Student: How does a nanobody grip a site that mixes greasy helix faces with acidic side chains and exposed loop backbone? The target is a DUF2059 domain-containing protein from Bacteria candidate phyla.

Target: MDIDYSKIEAELVEELALAGLPQPKREELLGKMLEALLKRIFMDTMERLGEKGMTEYESLIETEPSEAAVGKFLEEHIPNYGAFVQDIVDQFKKDIKAVAA

Starting nanobody: QVQLQESGGGLVQPGGSLRLSCAASGFTRAPNSYGWFRQAPGKEREFVAASLWLIAITNYADSVKGRFTISTDNAKNTVYLQMNSLNSGDTAVYYCAASQREISYVRSPDSYDYWGQGTQVTVSS

The two are predicted to dock like this:
Amino acid sequence: MDIDYSKIEAELVEELALAGLPQPKREELLGKMLEALLKRIFMDTMERLGEKGMTEYESLIETEPSEAAVGKFLEEHIPNYGAFVQDIVDQFKKDIKAVAA
Amino acid sequence: QVQLQESGGGLVQPGGSLRLSCAASGFTRAPNSYGWFRQAPGKEREFVAASLWLIAITNYADSVKGRFTISTDNAKNTVYLQMNSLNSGDTAVYYCAASQREISYVRSPDSYDYWGQGTQVTVSS
Repeated sequence: MDIDYSKIEAELVEELALAGLPQPKREELLGKMLEALLKRIFMDTMERLGEKGMTEYESLIETEPSEAAVGKFLEEHIPNYGAFVQDIVDQFKKDIKAVAA
Repeated sequence: QVQLQESGGGLVQPGGSLRLSCAASGFTRAPNSYGWFRQAPGKEREFVAASLWLIAITNYADSVKGRFTISTDNAKNTVYLQMNSLNSGDTAVYYCAASQREISYVRSPDSYDYWGQGTQVTVSS
């Protein structure tokens, strides 16, 4: 699943009026926001898997699988995983905009 | 002792392809994320691609999107960068990087604790 951080960053800069910040500070803030997004994706994915799915996920990870094997596992347990992730990204952007308002 | 070692660099014509490999050794458990960065002479190191394989997420620099593909094989402790449709702007030393941190912003060099020695990629007419 590819995430377009440049598009998300551009939208956040515009919506939060960050263009007035010095570039190092703007980049630091955007980096922290995108780290938070990745953590939310991880947490929401584990929540969607549920207790049984998380147990199976942990067993898979212990085998040191390929990224493709992880992707297959996630798609099997969360049909259309790409759309699931995209919904989290979209909700994250809405939440950030709501807090800034 | 933890080591990352890149291979697969070389000289290629414009429009050509290369596949870089990065072998990770000495880790007691696989890194949570891998990144590829590059540095052309006289320029700052720039982000190329990253994989956060725990949740099957990848990210690419805009300049390489659609041409480069990152992939991982944790059973071999190896990360790859398939580079297609190469042009002169891709000429650089390519570094692989790895992080054992749970989740971090993958485009920042500061998110990676381990770095390879680099492999030269030269695209010449």

Tutor: It has to cover the nonpolar patches while giving buried polar groups partners. All structures and binding effects here are computed, not measured. Numbering is sequential along each chain, and mutations always refer to the binder.

Student: The first candidate is L54E+T58W+S104Y. In CDR2, L54 touches the target's Y57 and I61, and T58 pairs with its M1 and I3 backbone. In CDR3, S104 grazes its E35 and L38. What happens to engagement?

Tutor: It is predicted to be far weaker, with no reliable pose. Charge beside a greasy patch or added bulk could be responsible.

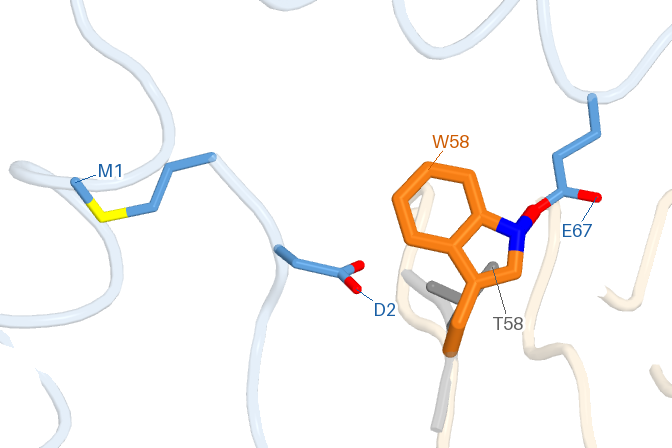
T58W near target M1, D2 and E67, with the old side chain gray, the new orange and target residues blue. Throughout, dashed lines are the polar contacts of just the one model drawn; the description keeps to bonds found in a majority of the models.

Student: Does L54M+S104R, at two of those positions, loosen the hold?

Tutor: No, the predicted hold is about the same. M54 keeps the backbone hydrogen bond to target Y57 but loses I61, and R104 remains marginal. We keep the starting design.

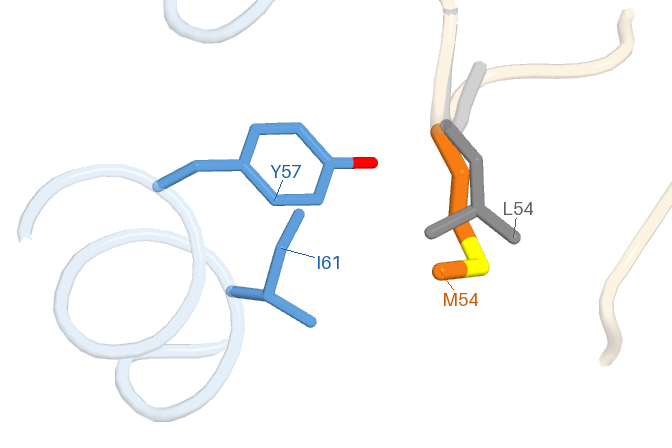
L54M near target Y57 and I61.

Student: I55 lies against target I41 and F42, its backbone bonded to Y81. Y105 covers target Y5, G31 and L34 and bonds to E9. Is weaker binding expected from I55V+Y105H?

Tutor: Yes, weaker binding is predicted. V55 loses I41, and H105 keeps only G31, so lost packing may explain it.

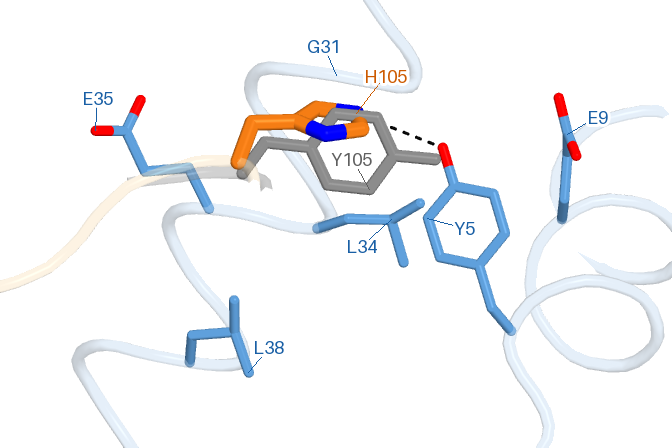
Y105H near target Y5, E9, G31 and L34.

Student: I103 meets target L38, K39 and F42, while S108 has no steady partner. How does I103F+S108R compare?

Tutor: It outperforms the start in predicted affinity and becomes the best design so far. F103 meets the same residues, perhaps covering them more fully, and R108 brushes the target's acidic E27 and E28. Either could help.

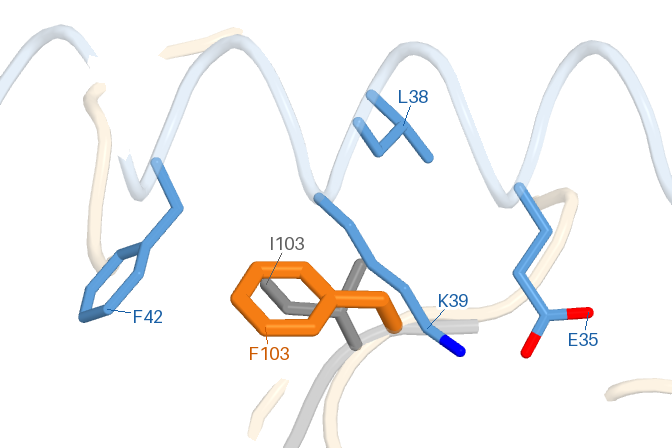
I103F near target L38, K39 and F42.

Student: A30 in CDR1 has no steady contact, and W53 rests on target I61, P65, E67 and V70. Is binding preserved, improved or reduced by A30T+W53R?

Tutor: Preserved, in the prediction, and neither is kept. T30 hydrogen-bonds to target E64 and R53 to the P65 backbone, possibly offsetting lost ring packing.

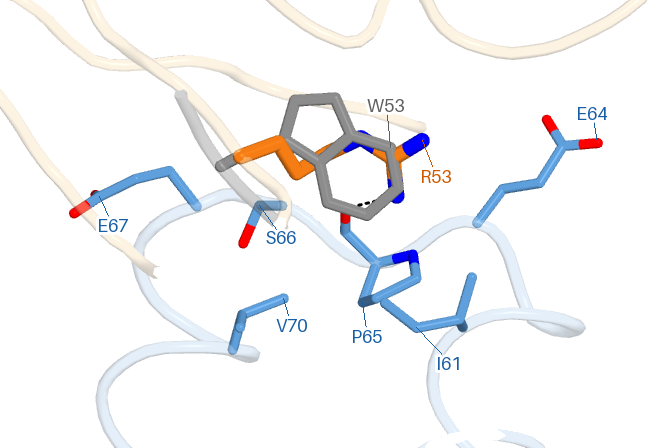
W53R near target I61, P65, E67 and V70.

Student: R29 has no steady partner, and I57 nestles against target I3 and I41. Predict the consequence of R29K+I57L.

Tutor: The predicted engagement is weaker. L57 adds target M1, but the binder's I55 loses its bond to Y81 and its Y60 leaves D2. The loop may sit differently, though the cause is unclear.

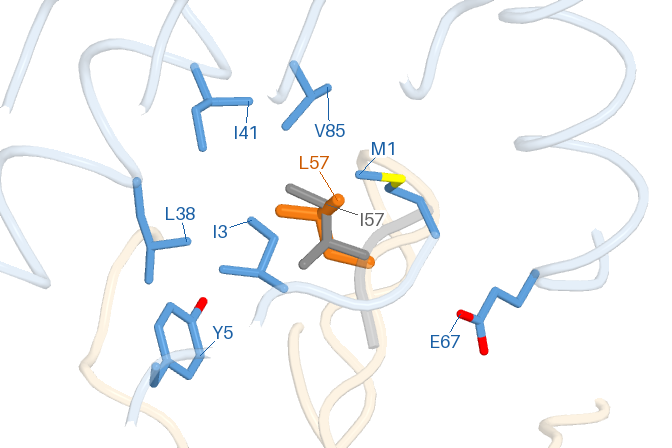
I57L near target M1, I3 and I41.

Student: S51 bonds to target E67, and N59 bonds to the I3 backbone and touches Y5. Does S51H+I57W+N59I, which also replaces that nestled isoleucine, reduce the hold?

Tutor: Yes, the predicted hold drops sharply, and no dependable pose emerges. Tryptophan may crowd the space at 57, but three mutations share the blame.

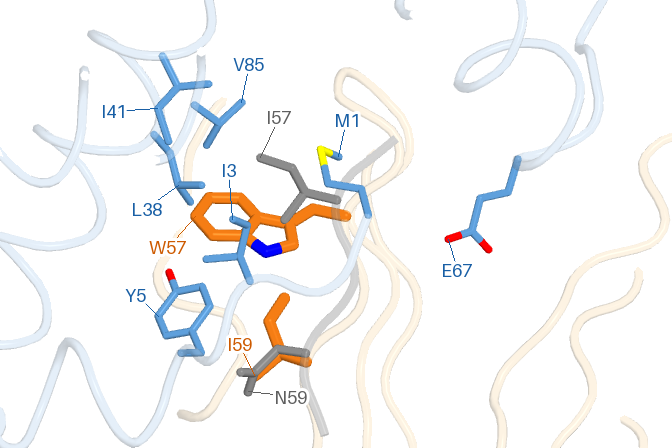
I57W and N59I near target I3, Y5 and I41.

Student: T58 pairs with the target's N-terminal backbone, and F103 covers its L38, K39 and F42. Is T58Y+F103L expected to bind less well?

Tutor: Yes, that is the prediction. Y58 keeps the backbone pairing but loses threonine's additional bond to M1. L103 keeps the same neighbors, perhaps filling the space less well.

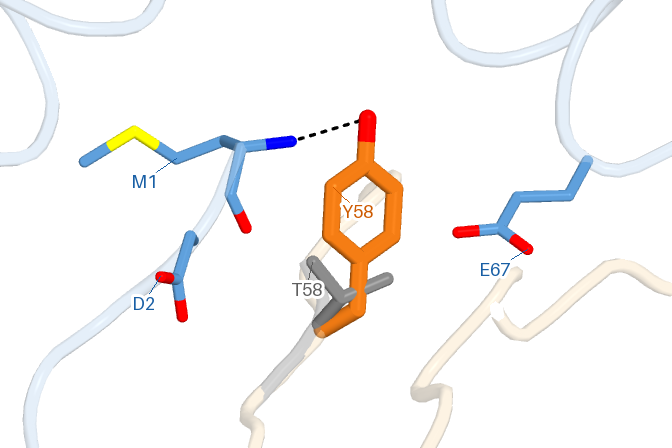
T58Y near target M1, D2 and E67.

Student: How does R29L+R108F compare? R29 is unpartnered, and R108 skims target E27 and E28.

Tutor: It is predicted to fall short. F108 packs against E27, and L29 finds no partner. Removing two positive charges may be costly against an acidic target.

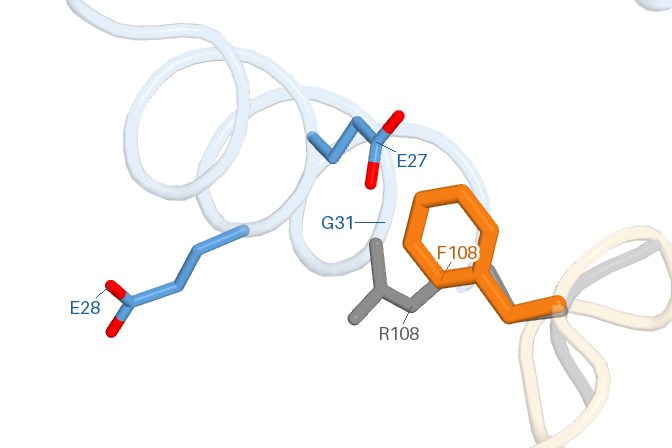
R108F near target E27, E28 and G31.

Student: R29V+Y105N replaces that unpartnered arginine and the tyrosine spanning target Y5, E9, G31 and L34. Is binding preserved, improved or reduced?

Tutor: Reduced, by prediction. N105 keeps only G31, and V29 makes no steady contact. As with histidine, nothing replaces the tyrosine's packing, which may matter.

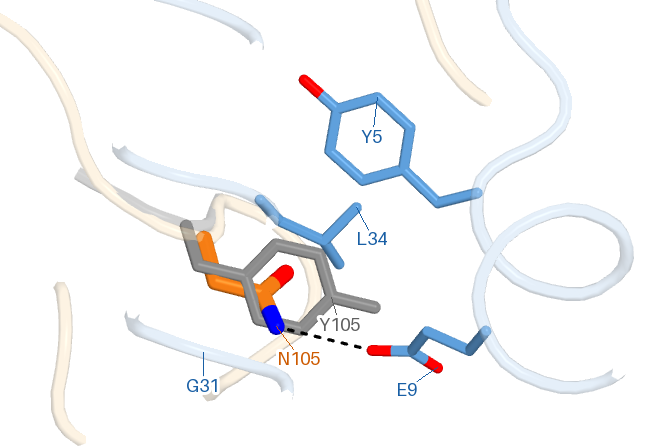
Y105N near target Y5, E9, G31 and L34.

Student: L52 touches target L38, W53 covers the patch around P65, and N59 contacts I3 and Y5. What follows from L52I+W53R+N59V?

Tutor: Stronger engagement is predicted, so this becomes the best design so far. I52 keeps L38, R53 bonds to the P65 backbone, and V59 keeps Y5. The binder's I55 also gains target L38. W53R brought no gain alongside A30T, so the branched residues may be settling CDR2, though none is tested alone.

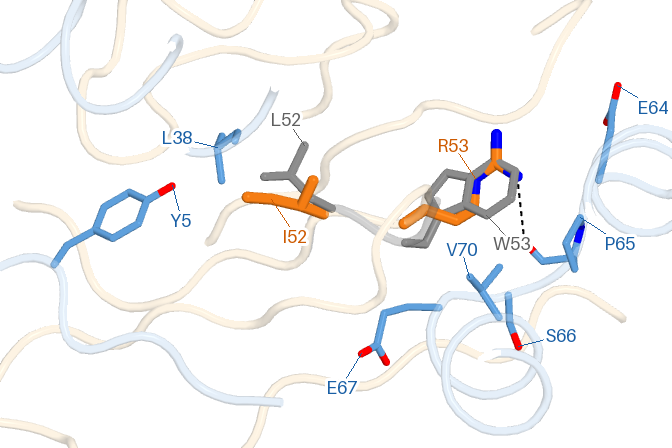
W53R and L52I near target L38, P65 and S66.

Student: Y105 still spans target Y5, G31, L34 and E9. R107 touches Y5, bonds to S6 and forms a salt bridge with E9. Does Y105A+R107V weaken the hold?

Tutor: No, the modelled hold becomes firmer, and both are carried forward. A105 touches only G31, but V107 covers Y5 and L34, and R108 bonds to the target's E27 backbone. Valine may take over the packing that went unreplaced with histidine or asparagine at 105.

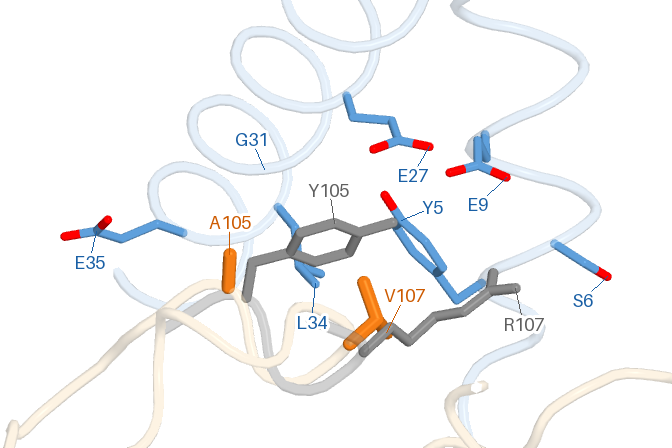
Y105A and R107V near target Y5, E9, G31 and L34.

Student: A56 pairs with the target's M1 backbone and touches E67 and V70, while A105 sits on its G31. Is weaker binding expected from A56Y+A105Y?

Tutor: Yes, much weaker binding is predicted. Y56 trades target V70 for G71 and Y81. Y105 regains its old partners, while V107 loses L34. Crowding is plausible at either position, despite the added contacts.

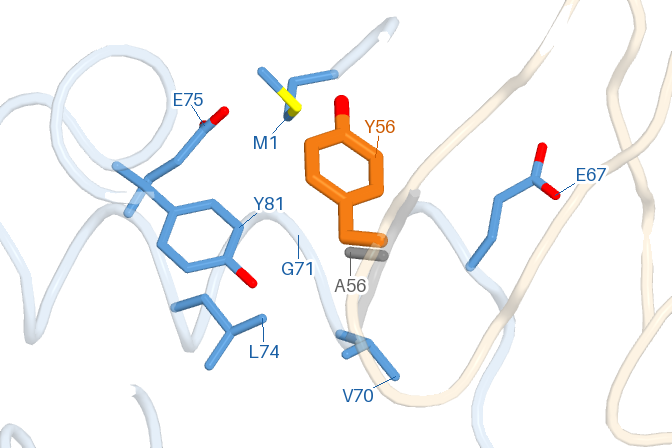
A56Y near target E67, V70, G71 and Y81.

Student: R29 now grazes target E64, and I57 meets M1, I3 and I41. How does R29N+I57L compare?

Tutor: It closely matches the best design so far in predicted affinity and is not kept. L57 adds target V85, and N29 stays peripheral. Leucine therefore seems tolerable here, and R29's charge is not always needed.

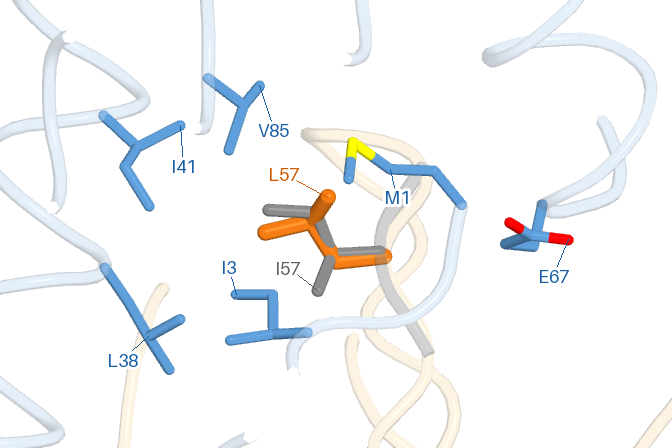
I57L near target M1, I3, I41 and V85.

Student: I52 leans on target L38, and R53 contacts P65 and S66. Is binding preserved, improved or reduced by I52V+R53K?

Tutor: Preserved, according to the model, so we stay put. V52 only brushes L38, and K53 lies against S66 and E67 without the P65 bond, suggesting that bond is dispensable.

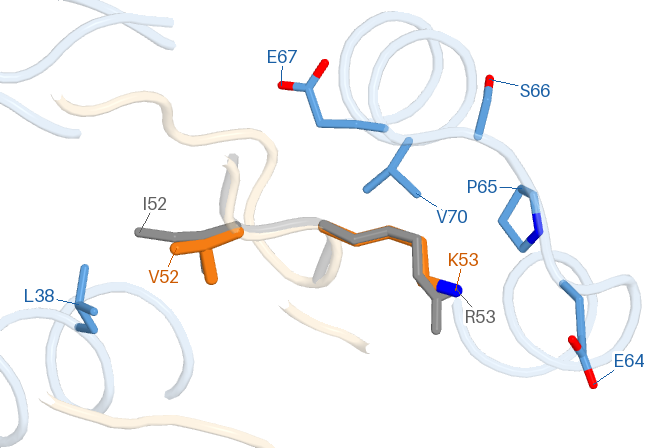
R53K and I52V near target L38, P65, S66 and E67.

Student: R53 holds that same loop, L54 contacts target Y57 and I61, and V106 grazes L34. Predict the consequence of R53S+L54V+V106A.

Tutor: The computed engagement is far weaker. S53 touches only E67, V54 loses I61, and A106 stays marginal. Methionine also lost I61 without evident harm, so the combined shrinkage may be what matters.

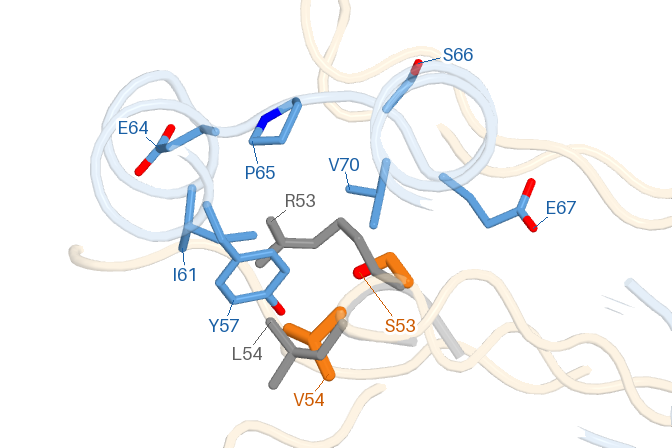
R53S and L54V near target Y57, I61, P65 and E67.

Student: T28 skims target E64, while I55 fits against L38, I41 and F42 and bonds to Y81. Does T28R+I55W reduce the hold?

Tutor: Yes, the predicted hold is greatly reduced. R28 has no steady partner, and W55 keeps only F42. The ring is probably too large for this hollow.

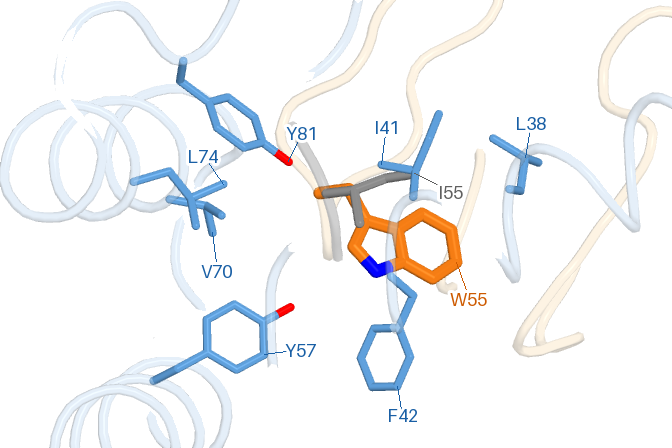
I55W near target L38, I41, F42 and Y81.

Student: Which design comes out best, and what does this target want?

Tutor: The best carries L52I+W53R+N59V+I103F+Y105A+R107V+S108R. It has a confidently modelled interface and is predicted to bind far better than the start.

Final sequence: QVQLQESGGGLVQPGGSLRLSCAASGFTRAPNSYGWFRQAPGKEREFVAASIRLIAITVYADSVKGRFTISTDNAKNTVYLQMNSLNSGDTAVYYCAASQREFSAVVRPDSYDYWGQGTQVTVSS

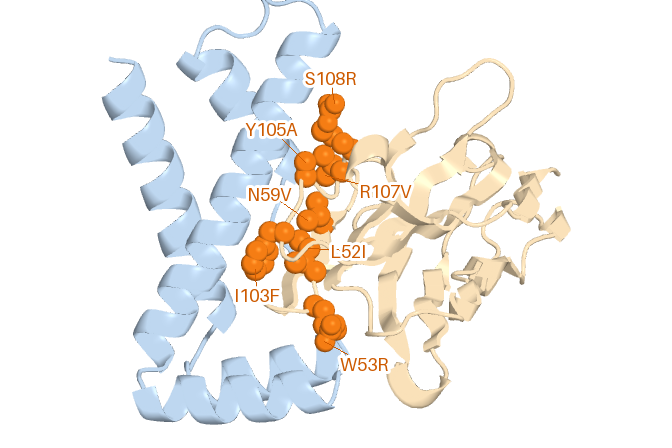
The final complex, with the target pale blue, the binder pale orange and side chains differing from the start as orange spheres.

Tutor: The predictions favor a CDR2 whose A56 and T58 pair with the target's N-terminal backbone, flanked by aliphatic side chains: L54 against target I61, I55 against L38, I41 and F42, isoleucine or leucine at 57, and V59 on Y5. Position 53 accepts a long side chain along the target's P65 loop.

In CDR3, they favor F103 over target L38 and F42, a small A105 paired with V107 covering Y5 and L34, and R108 near the acidic E27. They discourage large aromatics at 55 through 58, shrinking 53, 54 and 106 together, and removing Y105 without replacing its packing. Because the mutations come in groups, these preferences remain inferences.